# Tuning an antibody against an Agaricales Ser-Thr-rich protein

The binder covered a surface of neighbouring strands and loops, where acidic side chains mingled with small and hydrophobic ones. That surface belonged to a Ser-Thr-rich glycosyl-phosphatidyl-inositol-anchored membrane family domain protein from Agaricales, and the sequence may represent just one domain.

Target: MKFFATLLASSFTVATVAAQFGSALVINTPARLVEGQSALLTWSGGVAPYELSVQAGNAPGKTLEDLGKQDGTSFTWQVDIAAGTSVEFEVVDSAGSVAQSAAVTIQ

Starting antibody Fv: VH: EVQLVESGGGLVQPGGSLRLSCATSGFLLDYFSMSWVRQPPGKALEWLGFIKWEASGETTEYSASVKGRFSISRDNSQSILYLQMNTLRAEDSATYYCARALGNSGIFLYWGQGTSVTVSS VL: DIVMTQSPSSLAVSAGEKVTMSCKSSQSLFDSSSGKNLLAWYQQKPGQSPKLLIYWASTRSSGVPDRFTGSGSGTDFTLTINGVQAEDLAVYYCKQSYNLYTFGGGTKLELK

The two are predicted to dock like this:
Amino acid sequence: MKFFATLLASSFTVATVAAQFGSALVINTPARLVEGQSALLTWSGGVAPYELSVQAGNAPGKTLEDLGKQDGTSFTWQVDIAAGTSVEFEVVDSAGSVAQSAAVTIQ
Amino acid sequence: EVQLVESGGGLVQPGGSLRLSCATSGFLLDYFSMSWVRQPPGKALEWLGFIKWEASGETTEYSASVKGRFSISRDNSQSILYLQMNTLRAEDSATYYCARALGNSGIFLYWGQGTSVTVSS
Amino acid sequence: DIVMTQSPSSLAVSAGEKVTMSCKSSQSLFDSSSGKNLLAWYQQKPGQSPKLLIYWASTRSSGVPDRFTGSGSGTDFTLTINGVQAEDLAVYYCKQSYNLYTFGGGTKLELK
Repeated sequence: MKFFATLLASSFTVATVAAQFGSALVINTPARLVEGQSALLTWSGGVAPYELSVQAGNAPGKTLEDLGKQDGTSFTWQVDIAAGTSVEFEVVDSAGSVAQSAAVTIQ
Repeated sequence: EVQLVESGGGLVQPGGSLRLSCATSGFLLDYFSMSWVRQPPGKALEWLGFIKWEASGETTEYSASVKGRFSISRDNSQSILYLQMNTLRAEDSATYYCARALGNSGIFLYWGQGTSVTVSS
Repeated sequence: DIVMTQSPSSLAVSAGEKVTMSCKSSQSLFDSSSGKNLLAWYQQKPGQSPKLLIYWASTRSSGVPDRFTGSGSGTDFTLTINGVQAEDLAVYYCKQSYNLYTFGGGTKLELK
């Protein structure tokens, strides 16, 4: 299957080129979220500035809250979404790369 | 970014009606409790009522000063909160604010800029 | 209804001084299910909308300088400003959220 081998090689080449634009964009999952407390959100890689948002857990594309543009790689979030809500965090860099955290249920 | 913008204020005669709107953006309105608060010129803030988030059944409560005359509703699909004011009196003259609660609480984290209502003959 | 009483109604201080203002409720604001006192403080600068300063009696809202401290429990609460600055010129309101919501009458802070 010469064509499948060529496609796999091209896929690895695309991944290598993406890595050369900078570190892969990754957002960390907070260990614990409590309504009314602050949580430090952190991410790495990608190209600043970023757009940060709170998404509904297990419902991609449903933005619960827009946390706005971020020049750095951290944000202290005042947890203002009700306890019992499942959330995940999404960061989008200026090059259009997207990273998402795992879902966390707010306590 | 979270934003709240009130509109619909103006001059109205005693006994009249007025509907205020609060346009919301940067969040899904149905996940949050919302309140209306007013402030007569040179006077203290007065809470008027709330509407709870959708999953709670969107129940409303009102202060004694406006219960029976004012009602709160919202259109979650359009991201608009409303205050319907009926049987207006001179003492209803104030700046009217909408506010978004922190979670399930009565803590008002975000406020609009206000819209002015003057009830005068 | 829960009555919220603030004192003094106004005060004037010099920049850099410590300011203390009182908020008293007609009933306890302690909620046993959450372990919190359901009391918040708001700042309203001239010509501006209110801004949340303190909630749960002593928790500072995001971005609020640490010169603002809230204290107290039950029926007696205090807002303290350690080292008043010119931008702190405002009216300060407490609000209970234990049974519906009630604001206090406000304390106006002026600079000499």

Every structure and binding effect here was computed, not measured. HC and LC mark the antibody's heavy and light chains, each numbered sequentially, and residues without a chain label belong to the target. A script chose the substitutions, applying each set to the running best.

## Trial 1: HC G26A + LC Y55F

HC G26 formed a backbone hydrogen bond with D66, while the framework residue LC Y55 rested on G36 and hydrogen-bonded to its backbone and to Q78. The pair was predicted to boost binding and became the running best.

HC A26 kept the backbone bond, and LC F55 stayed against G36 without its hydrogen bonds. The hydroxyl was evidently dispensable, but the contacts did not explain the gain.

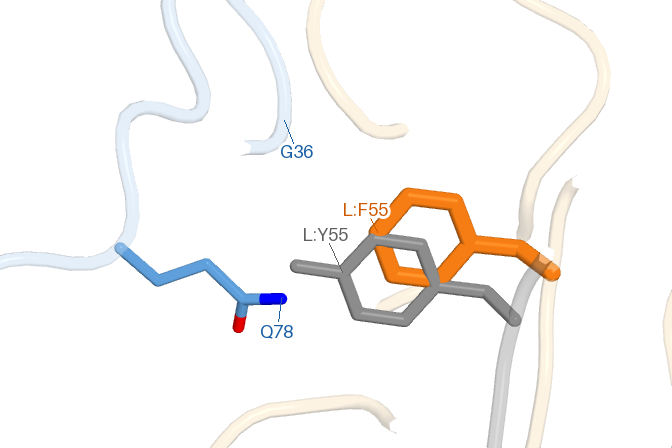
LC Y55F beside G36 and Q78, with the old side chain gray, the new one orange and target residues blue. Throughout, dashed lines are the polar contacts of just the one model drawn; the description keeps to bonds found in a majority of the models.

## Trial 2: HC G103L + LC S61E

HC G103, in CDR-H3, paired its backbone with that of D80, and LC S61 hydrogen-bonded to Q78. This variant came out far behind in the prediction.

No reliable pose emerged. Leucine may have crowded a close backbone approach, or glutamate may have been repelled by the acidic surface.

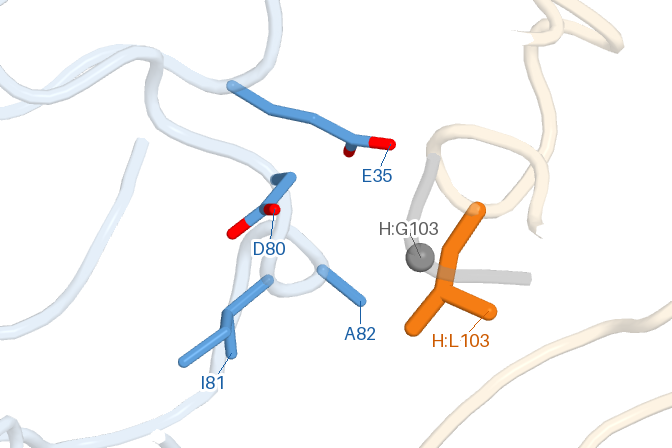
HC G103L near E35, D80, I81 and A82.

## Trial 3: HC A26R + HC W53Y

HC A26 held D66 through its backbone alone, and HC W53 leaned on A82. Together, the substitutions were predicted to boost binding greatly, and both joined the running best.

HC R26 kept the backbone bond, lay against D66 and formed a salt bridge with it. HC Y53 still touched A82. The new charge pairing was the likelier cause, though it was not tested alone.

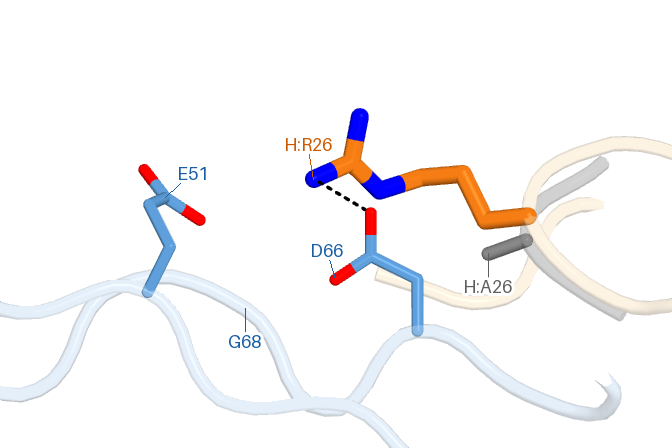
HC A26R with E51, D66 and G68.

## Trial 4: HC F32D + HC R100K

HC F32 sat against E65, D80 and I81, while HC R100 formed salt bridges with E65 and D80. The prediction put this pair far behind.

The complex could not be modelled with confidence. Aspartate probably brought negative charge too near the target's acids, and lysine may not have spanned them as arginine's broad guanidinium group did.

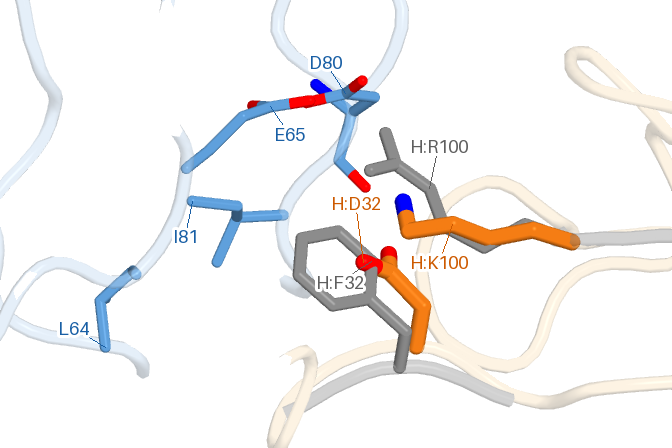
HC F32D + HC R100K laid onto the earlier pose, with L64, E65, D80 and I81.

## Trial 5: HC L102R + HC N104L

HC L102 nestled against G36 and D80, and HC N104 had a backbone hydrogen bond to E35. Changing both was predicted to diminish binding sharply.

The binder found no convincing position. An acidic neighbourhood did not guarantee a welcome for arginine, though either substitution could have disturbed the loop.

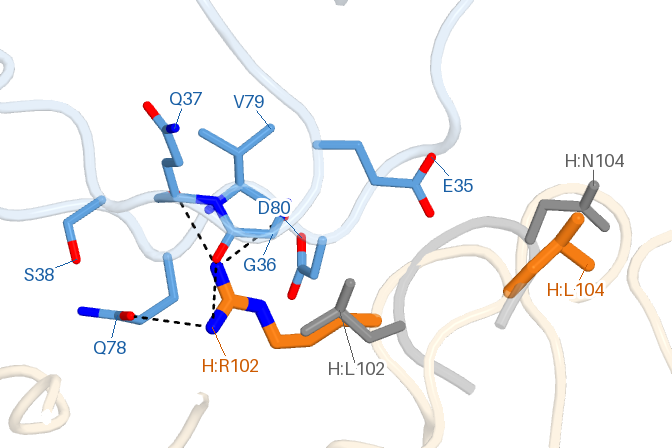
HC L102R + HC N104L near E35, G36, Q78 and D80.

## Trial 6: HC Y110K + LC S61R

HC Y110 only grazed E65 and D80, and LC S61 hydrogen-bonded to Q78. The variant came out about level in the prediction and was not kept.

HC K110 made no lasting contact. LC R61 merely brushed Q78, while LC S62 picked up a backbone hydrogen bond to it. Neither new charge formed a salt bridge, which may explain the lack of benefit.

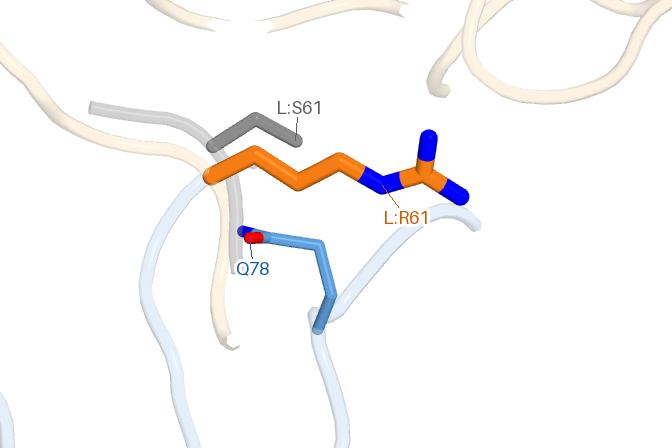
LC S61R beside Q78.

## Trial 7: HC Y53I + HC Y110H

HC Y53 lay on A82, and HC Y110 skimmed E65 and D80. Predicted binding hardly moved, so the running best stood.

HC I53 scarcely reached A82, and HC H110 had no stable partner. Both positions appeared peripheral.

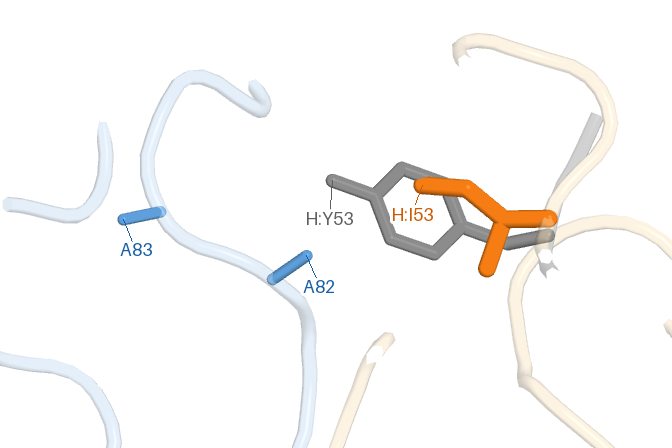
HC Y53I near A82 and A83.

## Trial 8: HC Y53H + HC N104L

These substitutions replaced the tyrosine on A82 and the asparagine whose backbone bonded to E35. The design fell far behind in the prediction.

HC H53 only brushed A82, while HC L104 kept the E35 bond and added contact with A82. These contacts offered little explanation. Since isoleucine had been tolerated at HC 53, suspicion fell on HC N104L, also present in trial 5.

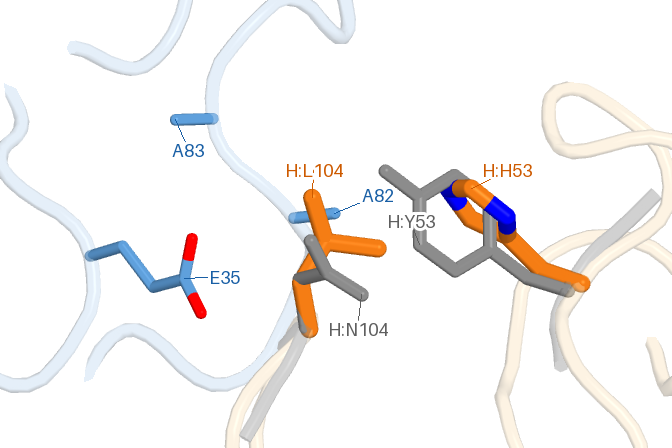
HC Y53H + HC N104L with E35, A82 and A83.

## Trial 9: HC Y53R + LC W56V

HC Y53 touched A82, and LC W56 covered G36. The prediction was essentially a tie, leaving the running best in place.

HC R53 maintained the A82 contact. LC V56 lost hold of G36, but LC F55 settled against it, perhaps compensating.

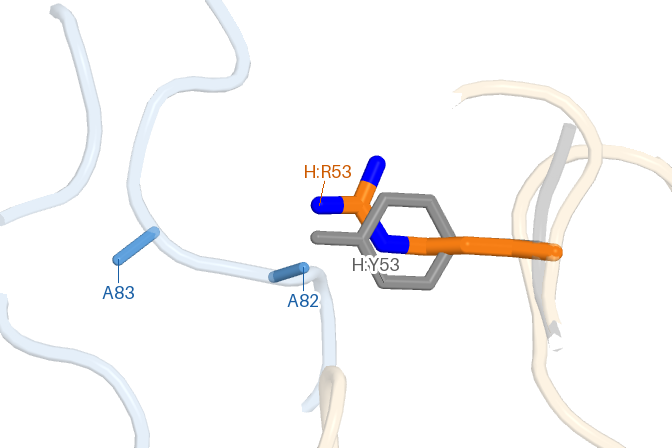
HC Y53R beside A82 and A83.

## Trial 10: HC F27N + HC L109V

HC F27 pressed against E65, and HC L109 against Q78 and D80. A large drop in binding was predicted.

No dependable pose was found. Both replacements were smaller, so they may have left gaps or weakened the support for their loops.

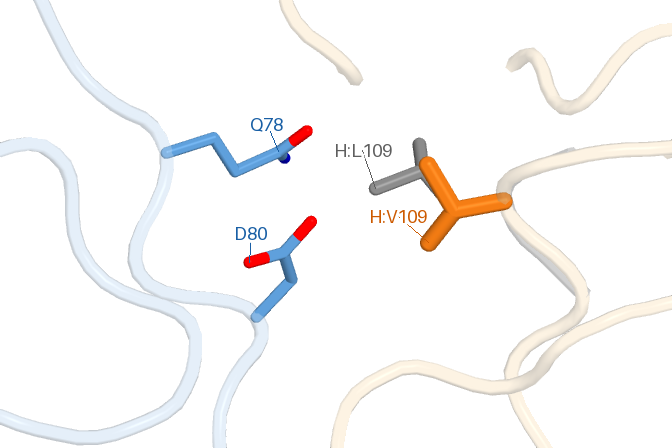
HC L109V laid onto the earlier pose, with Q78 and D80.

## Trial 11: HC F27L + LC W56R

Here the rings against E65 (HC F27) and G36 (LC W56) were replaced. This design landed far behind in the prediction.

Its placement on the target was uncertain. With valine tolerated at LC 56, trials 10 and 11 together suggested that HC 27 needed its ring, although arginine could have done its own harm.

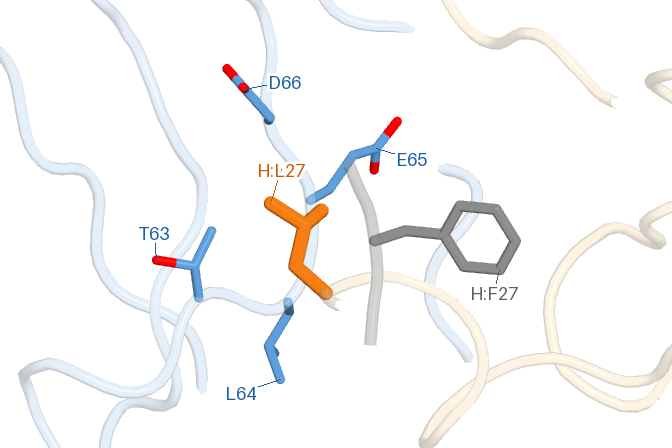
HC F27L near T63, L64, E65 and D66.

## Trial 12: HC Y31F + HC G103S

HC Y31 hydrogen-bonded to K62 and lay across K62, L64 and T85, while HC G103 met the D80 backbone. The substitutions were predicted to diminish binding substantially.

HC F31 lost the hydrogen bond and the T85 contact. HC S103 kept the D80 bond, hydrogen-bonded to E35 and touched I81 and A82, but HC N104 and HC L109 lost contacts. The missing hydroxyl or a distorted CDR-H3 could have outweighed the additions.

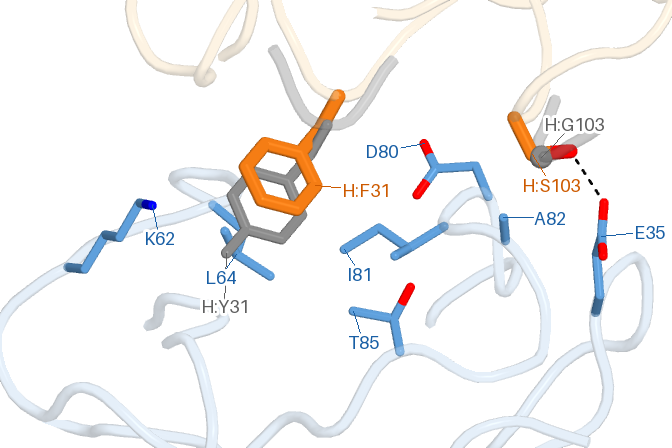
HC Y31F + HC G103S with E35, K62, L64, D80 and T85.

## Trial 13: HC G103L + LC Y55F replaced by threonine (LC F55T)

HC G103 bonded to D80, whereas LC F55 by now only grazed G36 and Q78. The result trailed far behind in the prediction.

HC L103 had no consistent target contact, LC T55 skimmed G36, and neighbouring contacts rearranged. The lost D80 bond suggested that leucine did not fit where glycine had.

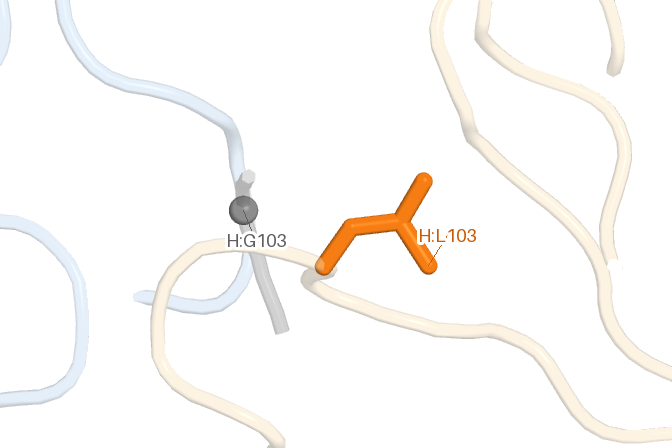
HC G103L with the earlier binder laid onto the new pose, and no target residue close enough to draw.

## Trial 14: HC L28F + HC G103D

HC L28 rested on K62 and L64, pairing its backbone with L64, and HC G103 paired with D80. The exchange was predicted to diminish binding markedly.

HC F28 preserved the leucine's contacts, though HC Y31 lost its bond to K62. HC D103 let go of D80 and only brushed E35, plausibly repelled by both acids.

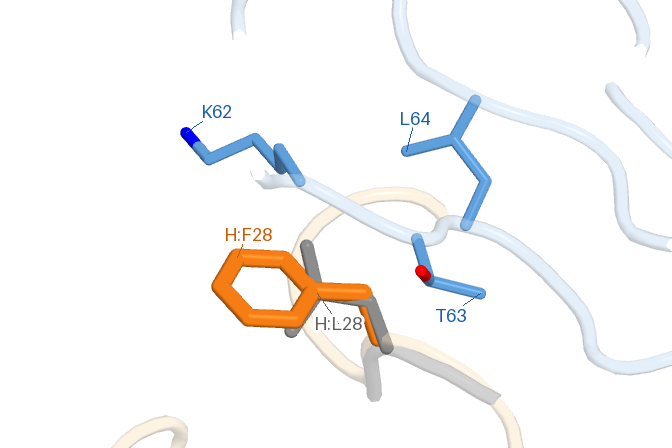
HC L28F with K62, T63 and L64.

## Trial 15: HC L28Q + HC G103E

The same positions changed again: the leucine on K62 and L64, and the glycine at D80. In the prediction, this variant finished far behind.

HC Q28 retained its position's contacts, HC E103 disengaged, and HC Y31 again lost its K62 bond. Losing glycine seemed the likelier problem, but HC 28 was not cleared.

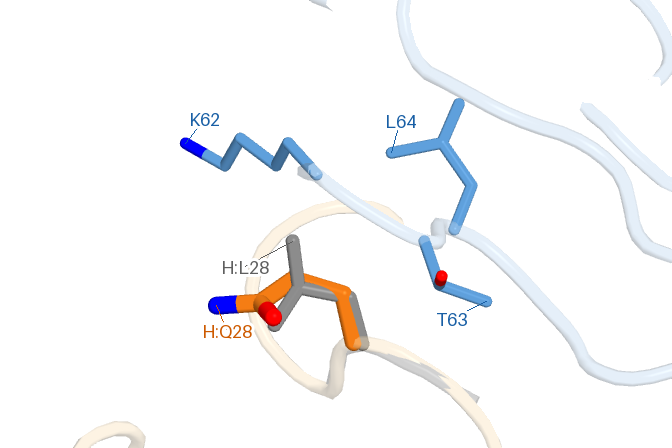
HC L28Q with K62, T63 and L64.

## Trial 16: HC F32Y + LC S62G

HC F32 contacted E65, D80 and I81, and LC S62 touched Q78. These modest changes were predicted to diminish binding considerably.

HC Y32 hydrogen-bonded to E65 and the L64 backbone but gave up D80, and LC G62 hardly reached Q78. Burying a hydroxyl may have cost more than its bonds repaid, or the serine may have mattered.

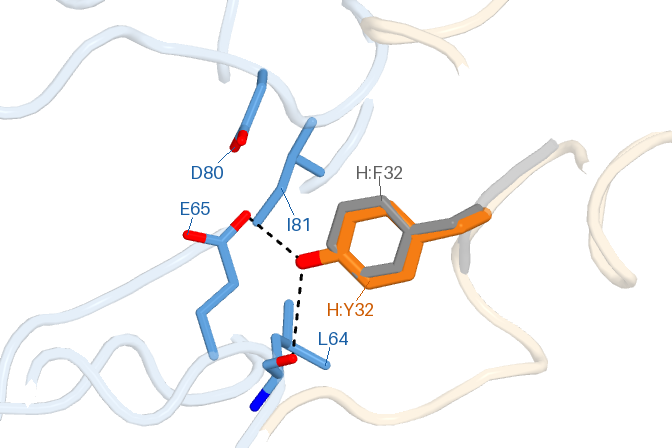
HC F32Y among L64, E65, D80 and I81.

## Trial 17: HC Y31W + HC L102P

HC Y31 engaged K62, L64 and T85, while HC L102 lay on G36 and D80. The pair came out far behind in the prediction.

Modelling gave no trustworthy complex. Tryptophan may have been too bulky, and proline may have bent CDR-H3 just before its backbone bond to D80.

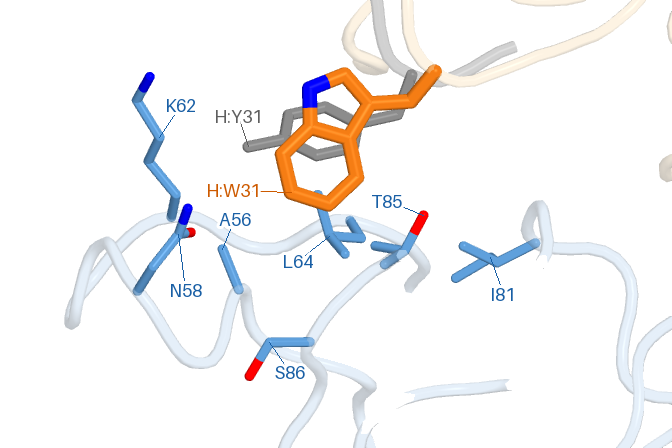
HC Y31W near K62, L64, I81 and T85.

## What this target wants

The overall best was the design from trial 3, carrying HC G26R + HC W53Y + LC Y55F. It had a confidently modelled interface and came out far ahead of the start in the prediction.

Final Fv: VH: EVQLVESGGGLVQPGGSLRLSCATSRFLLDYFSMSWVRQPPGKALEWLGFIKYEASGETTEYSASVKGRFSISRDNSQSILYLQMNTLRAEDSATYYCARALGNSGIFLYWGQGTSVTVSS VL: DIVMTQSPSSLAVSAGEKVTMSCKSSQSLFDSSSGKNLLAWYQQKPGQSPKLLIFWASTRSSGVPDRFTGSGSGTDFTLTINGVQAEDLAVYYCKQSYNLYTFGGGTKLELK

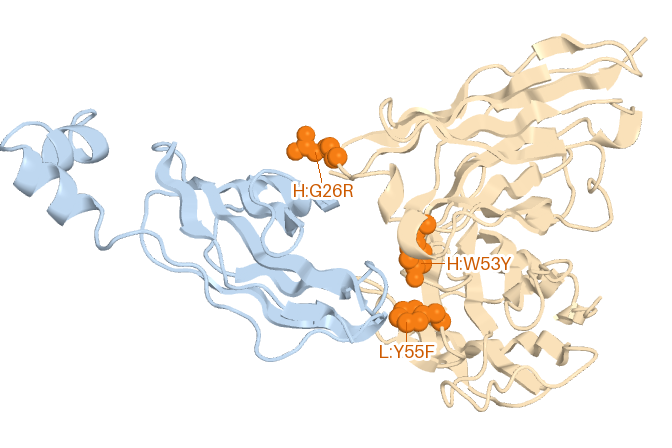
The final complex, with the target pale blue, the binder pale orange and side chains that differ from the start as orange spheres.

Because substitutions came in pairs, each positional preference was an inference. The predictions favored arginines that reached specific acids: HC R26 at D66, and HC R100 between E65 and D80. They also favored keeping the CDR-H1 rings, with phenylalanine at HC 27 and HC 32 and tyrosine at HC 31 for K62.

Backbone pairing ran from HC 26 to D66, HC 28 to L64 and HC 103 to D80. Every variant lacking glycine at HC 103 fell far behind in the prediction. Leucines at HC 28, 102 and 109, asparagine at HC 104 and serine at LC 62 looked safest left alone, while HC 53, HC 110, LC 56 and LC 61 tolerated some change.

The predictions argued against adding acids near E35, E65 or D80, crowding the CDR-H3 tip, or trading snug packing for extra hydrogen bonds.